Researcher: Which surface of the target does the binder cover?

Modeller: Mainly a short helix and its flanking loops on a DUF6455 domain-containing protein from Pseudorhodobacter. Structures and binding changes here are all computed, not measured.

Researcher: The binder is an antibody Fv, numbered sequentially along each chain.

Target: MTNTAPCPTTTKLLSELTEKLGLPLPEMVGRGLIPAKVAAQMEQNCSACPNPAKCQSYLAAQSGKLDAPPHFCVNTRLLTFLSKTLPKAP

Starting design: VH: EVKLEESGGGLVQPGGSMKLSCVASGFTLRSRFMNWVRQSPEKGLDWVAEITYLANKLVTHYAESVKGRFTISRDDSKNSVYLQMNNLRPEDTGIYYCTPLDSEKDYWGQGTLVTVSA VL: DVVMTQTPLSLPVSLGDQASISCRSSQSAVNEFGITLLHWFLQKPGQSPKLLIYKASNRASGVPERFSGSGSGTDFTLKISRVEAEDLGVYFCSQTAKYPITFGGGTKLEIK

Modelled complex:
């Protein structure tokens, strides 16, 4: 896989969003908190996103942590679920 | 270039206290699961505690043998993890390692020796 | 707690031999998402443990192909196809599927 673009990809946008939410997907997959195929599905959902420029503009406007994913995100329901359940897991 | 450096070990009497430090360089602790693991001839490798942030909340876990006596903490501005150890017992003797224990990208420090002996 | 039992405790070999180390867990090392969280570490004399195999069968970066891991559920095996001098040391298995995180007692790979 060659990296030919200086602009953010949908993979980079997802990574930035999840980092701001405190949900680092690669580390969570590594620790087994989510299946790798769920992380891959989130990436696929982002690649099919109708307006990645909206996500890019939204994230550029955020200076810090996010408490919740934006409503327009194709992954908003799953990210909201993870944000609410993982800190409480035994 | 990634480096973890544990410090603060030494000789302490039973019932005493000690604070271990682990300084990370070459990566940022914020998104990582960070663990203390100890090693002794009698018990081998023995997991002690874990700390991380998930959904921007501090999450900790402890081995039963250390609950109530040990406290894991972190200071992201110093890129450091700590282990406060109180009411130490001879069974706590060992080399204490700091490690993310990440199943894909694993780094261990060189360890710091804690000896609990009269 | 998940108890990790390794056999043998000591494995004397000649260089070039095949070696096989067993790790058995008292409970499944497969978590609720179907992910096997069984890992292997090598600790060479005077060194800290280093990751060798993760999630039962994946080699960590820089680990030679002569190392392979297999198994599922509660029964796991690490194989070394042709032992070299740099492979000597103590091998540990570990599970991270359930708290507390637990390690096997170790298998010392040594020259006959």

Light Ile101, in CDR-L3, grazes target Arg31. Where does the Ile101Val candidate land relative to the start?

Modeller: On par in predicted binding, so the start remains the current lead. Valine also grazes Arg31, suggesting the extra methyl group contributes little.

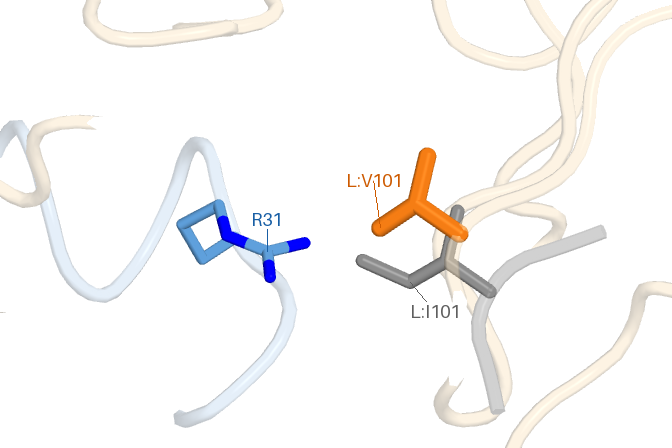
Light Ile101Val beside target Arg31, with old side chains gray, new ones orange and target residues blue. Throughout, dashed lines are the polar contacts of just the one model drawn; only those that persist from model to model count as bonds in the text.

Researcher: Heavy Tyr53 brushes target Gly22, heavy Ser103 hydrogen-bonds to the target's Gly30 backbone, and light Leu37 rests against target Arg31 and Gly32. Where does a candidate with Tyr53Gln, Ser103Thr and Leu37Trp stand?

Modeller: Far behind in predicted binding, with no reliable pose. Tryptophan may be too bulky against this loop, but the three effects cannot be separated.

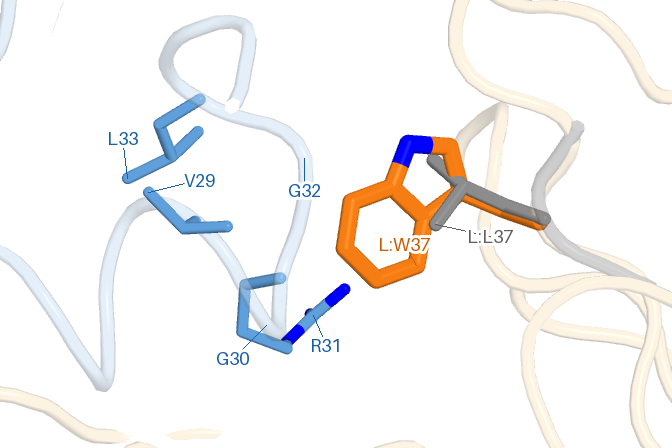
Light Leu37Trp overlaid on the lead's pose, near target Val29 through Leu33.

Researcher: Heavy Arg32, in CDR-H1, forms a salt bridge with target Glu27. True or false: Arg32Lys changes binding very little.

Modeller: False; predicted binding improves, and this becomes the current lead. Lysine keeps the bridge and also packs against Glu27, while heavy Ser31 switches its hydrogen bond from target Glu19 to Glu27. The slimmer cation probably fits this acid better.

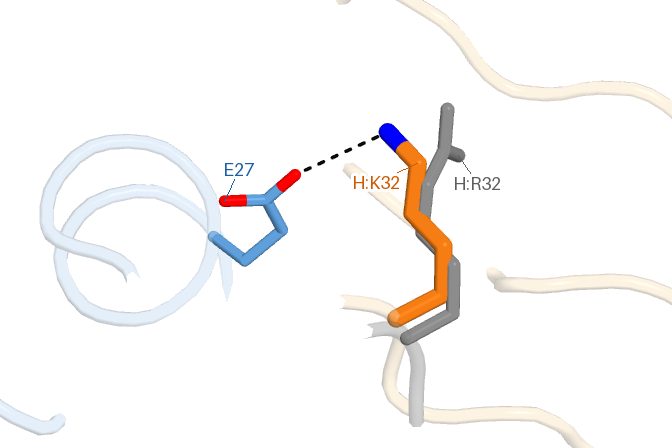
Heavy Arg32Lys beside target Glu27.

Researcher: Heavy Glu50 forms a salt bridge with target Arg31, which light Tyr99 now only skims. Do Glu50Asp and Tyr99Phe together damage the interface?

Modeller: Yes, predicted binding suffers badly, and no dependable pose emerges. Aspartate may be too short to reach Arg31, though tyrosine's hydroxyl disappears too.

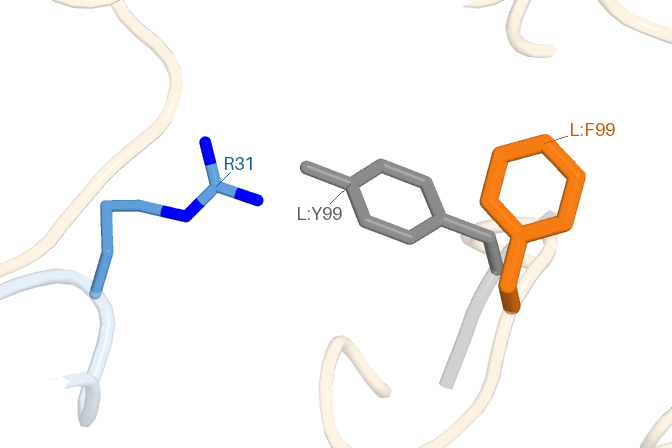
Light Tyr99Phe overlaid on the lead's pose, beside target Arg31.

Researcher: Heavy Leu101, in CDR-H3, and light Tyr99 both touch target Arg31 lightly. Statement: Leu101Val with Tyr99Phe would impair recognition. True?

Modeller: Not true; predicted recognition improves, and both enter the current lead. Valine packs against Arg31, perhaps fitting more snugly, while phenylalanine's contact remains light. Neither earns sole credit, but tolerance of phenylalanine here casts suspicion on heavy Glu50Asp in the previous candidate.

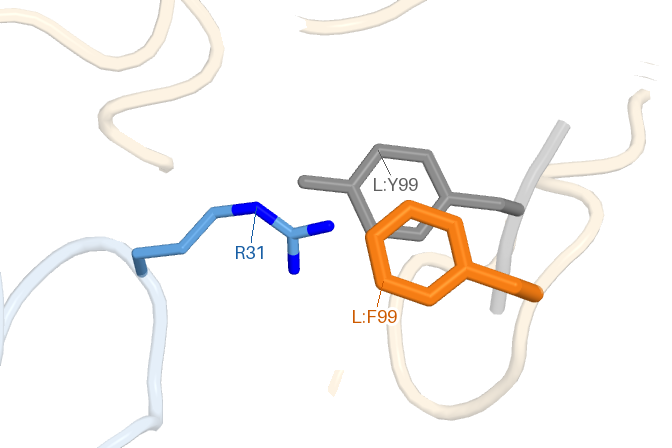
Light Tyr99Phe beside target Arg31.

Researcher: Heavy Ser31 contacts target Pro24 and hydrogen-bonds to Glu27. Heavy Glu104 grazes target Gly30, and light Phe33 lies against target Leu33 and Pro35. Which way does affinity move with Ser31Thr, Glu104Ile and Phe33Tyr?

Modeller: Downward, as modelled. Threonine keeps the hydrogen bond and packs against target Glu19 and Pro24, isoleucine finds no steady partner, and tyrosine keeps the ring's contacts. Heavy Val59 loses target Pro87, but no single cause is clear.

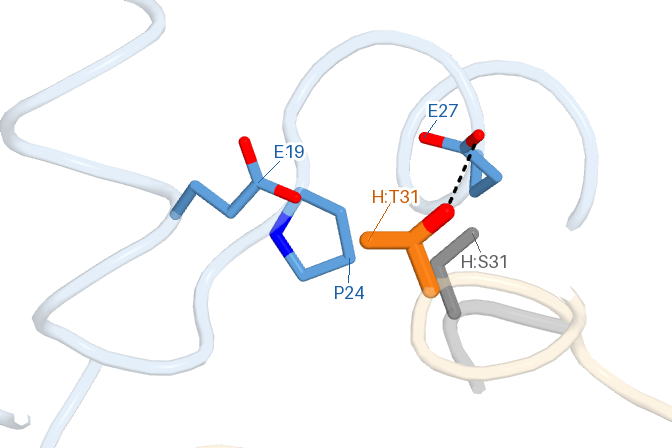
Heavy Ser31Thr with target Glu19, Pro24 and Glu27.

Researcher: Heavy Arg30 sits near the similarly charged target Lys65, and light Phe33 covers target Leu33 and Pro35. Where does Arg30Glu with Phe33Tyr land?

Modeller: Below the current lead in predicted binding. Glutamate bridges to Lys65 but approaches target Glu19, trading one repulsion for another. Tyrosine keeps its contacts, yet heavy Val59 again loses target Pro87. The added hydroxyl may suit this nonpolar patch poorly, though it is never tested alone.

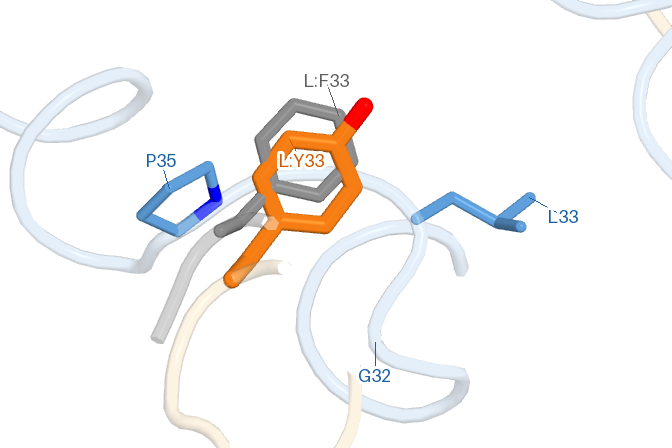
Light Phe33Tyr with target Gly32, Leu33 and Pro35.

Researcher: Heavy Phe33 packs against target Glu27, Met28, Arg31 and Leu33. Where does Phe33Leu stand?

Modeller: Far behind in the prediction, without a trustworthy pose. A broad, flat ring probably spans these side chains in a way leucine cannot.

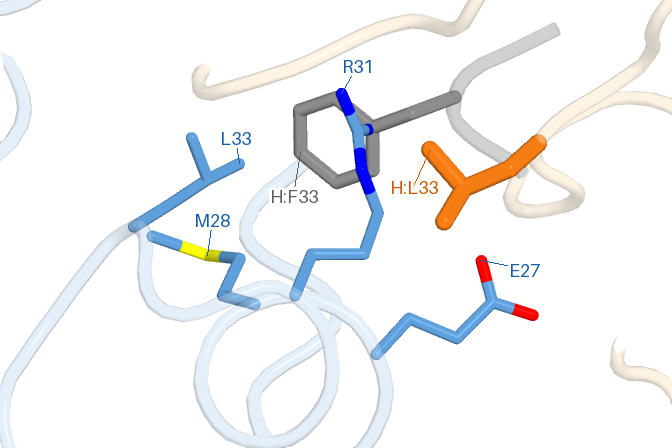
Heavy Phe33Leu with target Glu27, Met28, Arg31 and Leu33.

Researcher: Heavy Ala55, in CDR-H2, shares a backbone hydrogen bond with target Gly22 and contacts Ser83 and Pro87. Light Asn31 hydrogen-bonds to the target's Gly32 backbone. True or false: Ala55Thr with Asn31Ser changes binding very little.

Modeller: False; predicted binding deteriorates sharply. Threonine retains alanine's contacts, but serine merely brushes Gly32. The shorter side chain's lost hydrogen bond is a likely cause, although crowding by threonine remains possible.

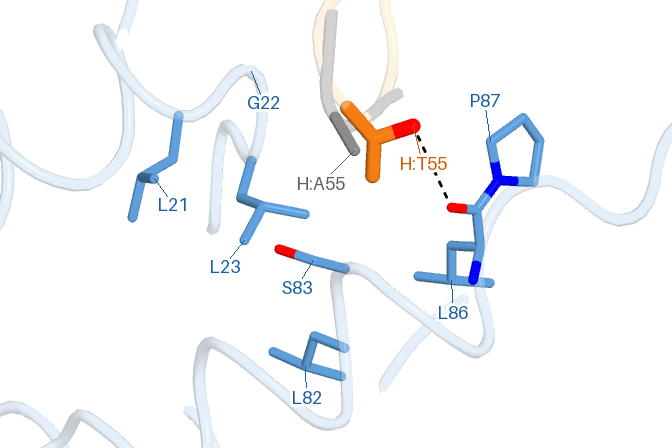
Heavy Ala55Thr with target Gly22, Ser83, Pro87 and their neighbours.

Researcher: Heavy Lys32 pairs with target Glu27, and light Leu37 rests on target Gly32. Do Lys32Tyr and Leu37Thr damage the interface?

Modeller: Yes, predicted binding suffers severely, with no convincing pose. Tyrosine cannot make the salt bridge, and threonine offers less nonpolar surface. Either could be responsible.

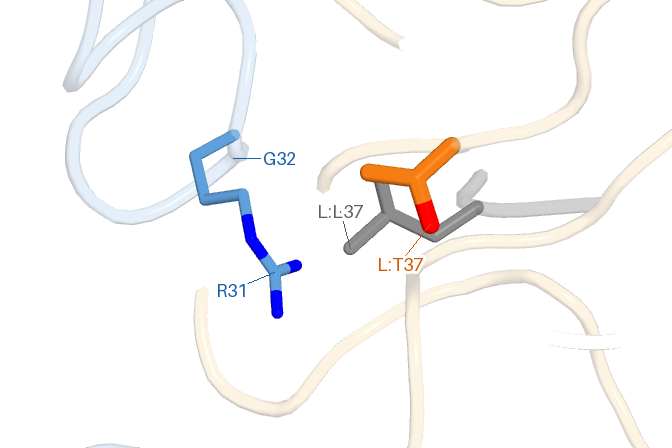
Light Leu37Thr with target Arg31 and Gly32.

Researcher: Heavy Asn56 hydrogen-bonds to the target backbone at Lys20, Leu21 and Leu66 and contacts Lys65. Light Lys55 bonds to the target's Val29 backbone. Statement: Asn56Thr with Lys55Arg would impair recognition. True?

Modeller: True, predicted recognition is greatly impaired. Both new side chains only skim the target, their backbone bonds gone, and heavy Ser31 loses its bond to target Glu27. Bonding to backbone probably demands precise reach and geometry, beyond similar polarity or charge.

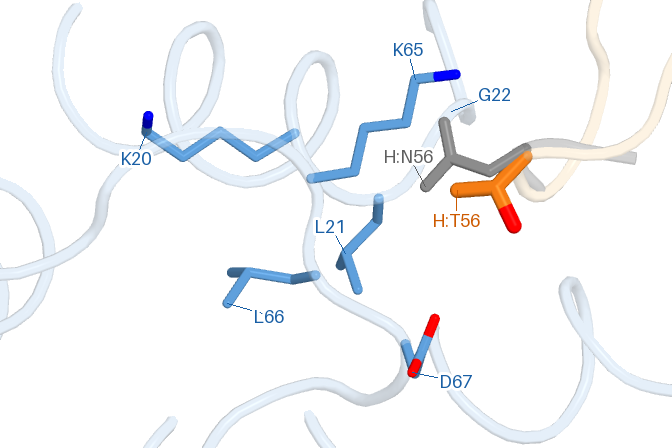
Heavy Asn56Thr with target Lys20 through Gly22 and Lys65 through Asp67.

Researcher: Heavy Ser31 contacts target Pro24 and Glu27, heavy Glu104 grazes target Gly30, and light Ala60 has no steady target contact. Which way does affinity move with Ser31Thr, Glu104Ile and Ala60Tyr?

Modeller: Upward, as modelled, and all three join the current lead. Threonine packs on Pro24 and hydrogen-bonds to Glu27, while isoleucine settles against target Pro26, a suitably nonpolar partner. Heavy Tyr53 gains packing and a hydrogen bond with target Lys65, and heavy Asp102 now lies near Glu27. Light Tyr60 makes no steady contact, so any role is unexplained. The same heavy pair fared worse alongside light Phe33Tyr, so its context appears to matter.

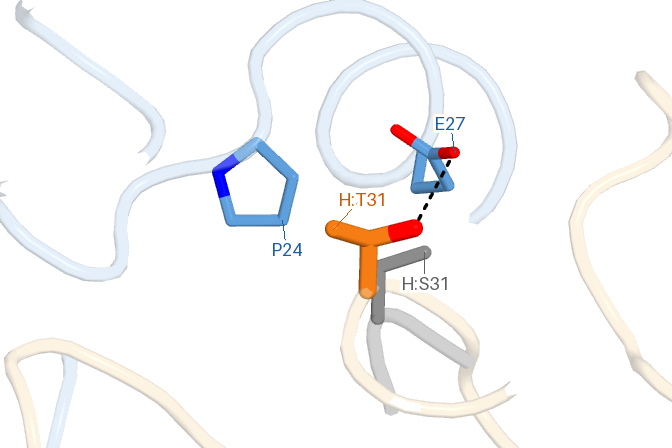
Heavy Ser31Thr with target Pro24 and Glu27.

Researcher: Heavy Asp102, in CDR-H3, packs against target Glu27 despite their like charges. Where does Asp102Arg land?

Modeller: Far below the current lead in predicted binding. Arginine lies against target Arg31 instead, another like charge. Heavy Ser103 gains a bond to Glu27, but heavy Thr31 loses its own, and heavy Tyr53 releases target Lys65. The long cation probably disturbs the arrangement around both charged residues.

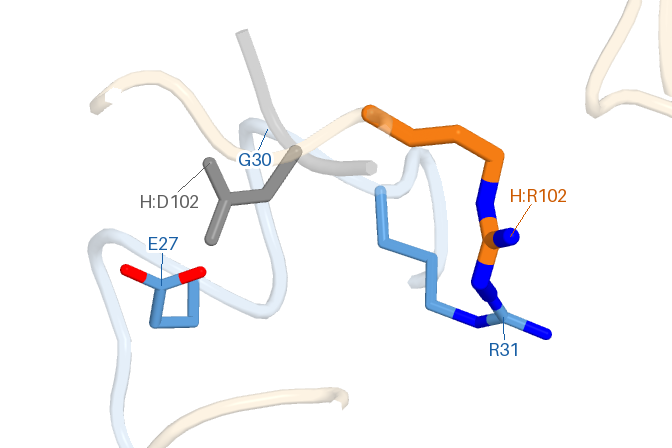
Heavy Asp102Arg with target Glu27, Gly30 and Arg31.

Researcher: Heavy Asp102 touches target Glu27, and light Phe99 skims target Arg31. Where does Asp102Glu with Phe99Tyr stand?

Modeller: Behind, by prediction. Glutamate still abuts Glu27, and tyrosine hydrogen-bonds to Arg31, but heavy Tyr53 loses target Lys65 and heavy Leu54 loses target Met28. Both longer side chains at heavy 102 accompany the loss of Lys65, suggesting limited room, though tyrosine may contribute here.

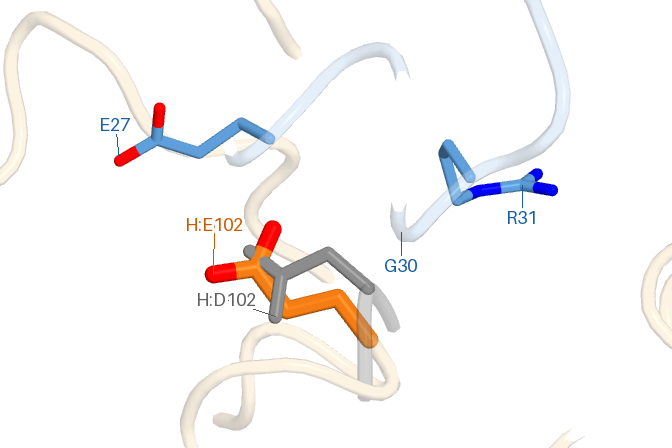
Heavy Asp102Glu with target Glu27, Gly30 and Arg31.

Researcher: Heavy Leu54 packs against target Met28 and Leu33. Heavy Asn56 contacts target Lys65 and bonds to the Leu66 backbone. True or false: Leu54Gln with Asn56Tyr changes binding very little.

Modeller: False; predicted binding deteriorates steeply, and the pose is unresolved. Glutamine brings polarity to a greasy patch, and tyrosine probably cannot reproduce asparagine's backbone bond. Their shares are unknown.

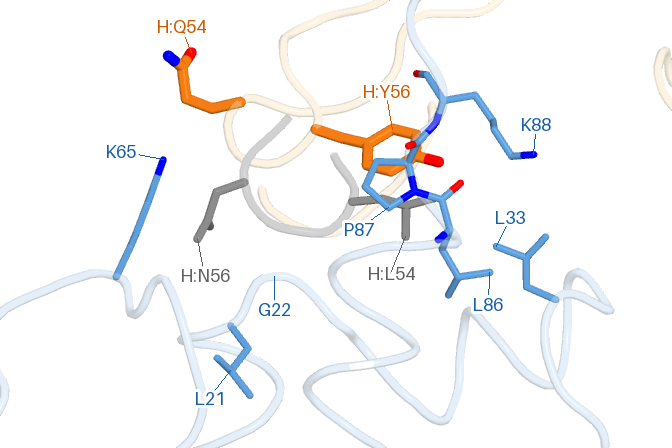
Heavy Leu54Gln and Asn56Tyr overlaid on the lead's pose, near target Gly22, Leu33, Lys65 and Pro87.

Researcher: Which design is best overall?

Modeller: The one carrying heavy Ser31Thr, Arg32Lys, Leu101Val and Glu104Ile with light Ala60Tyr and Tyr99Phe. Its predicted binding is far better than the start's, with moderate confidence in the interface.

Final design: VH: EVKLEESGGGLVQPGGSMKLSCVASGFTLRTKFMNWVRQSPEKGLDWVAEITYLANKLVTHYAESVKGRFTISRDDSKNSVYLQMNNLRPEDTGIYYCTPVDSIKDYWGQGTLVTVSA VL: DVVMTQTPLSLPVSLGDQASISCRSSQSAVNEFGITLLHWFLQKPGQSPKLLIYKASNRYSGVPERFSGSGSGTDFTLKISRVEAEDLGVYFCSQTAKFPITFGGGTKLEIK

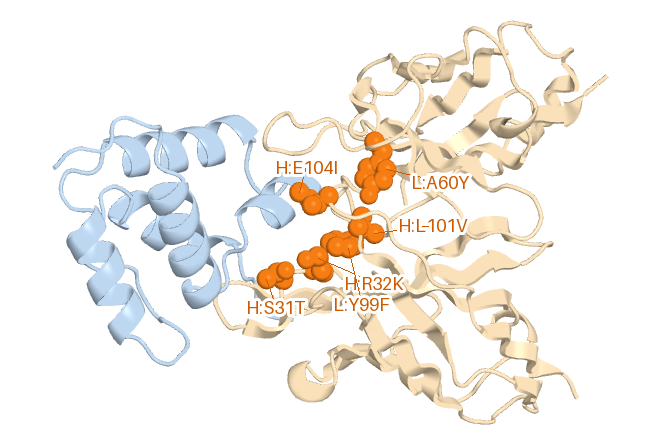
The final complex, with the target pale blue, the binder pale orange and side chains differing from the start as orange spheres.

Researcher: What does this target want from a binder?

Modeller: The predictions favor lysine at heavy 32 for target Glu27, an aromatic ring at heavy 33, and an acid with glutamate's reach at heavy 50 for target Arg31. They favor nonpolar packing from heavy Leu54, Val101 and Ile104 and light Phe33 and Leu37, plus bonds to the target backbone from heavy Asn56 and light Asn31 and Lys55. Only the heavy 32 and 33 preferences among these rest on single replacements; the rest are inferred from combinations.

They disfavor altering those backbone-bonding side chains, adding polarity against target Leu33, and lengthening heavy Asp102, especially to arginine. An apparent charge clash is not reason enough to reverse a charge where opposite charges lie close together on the target.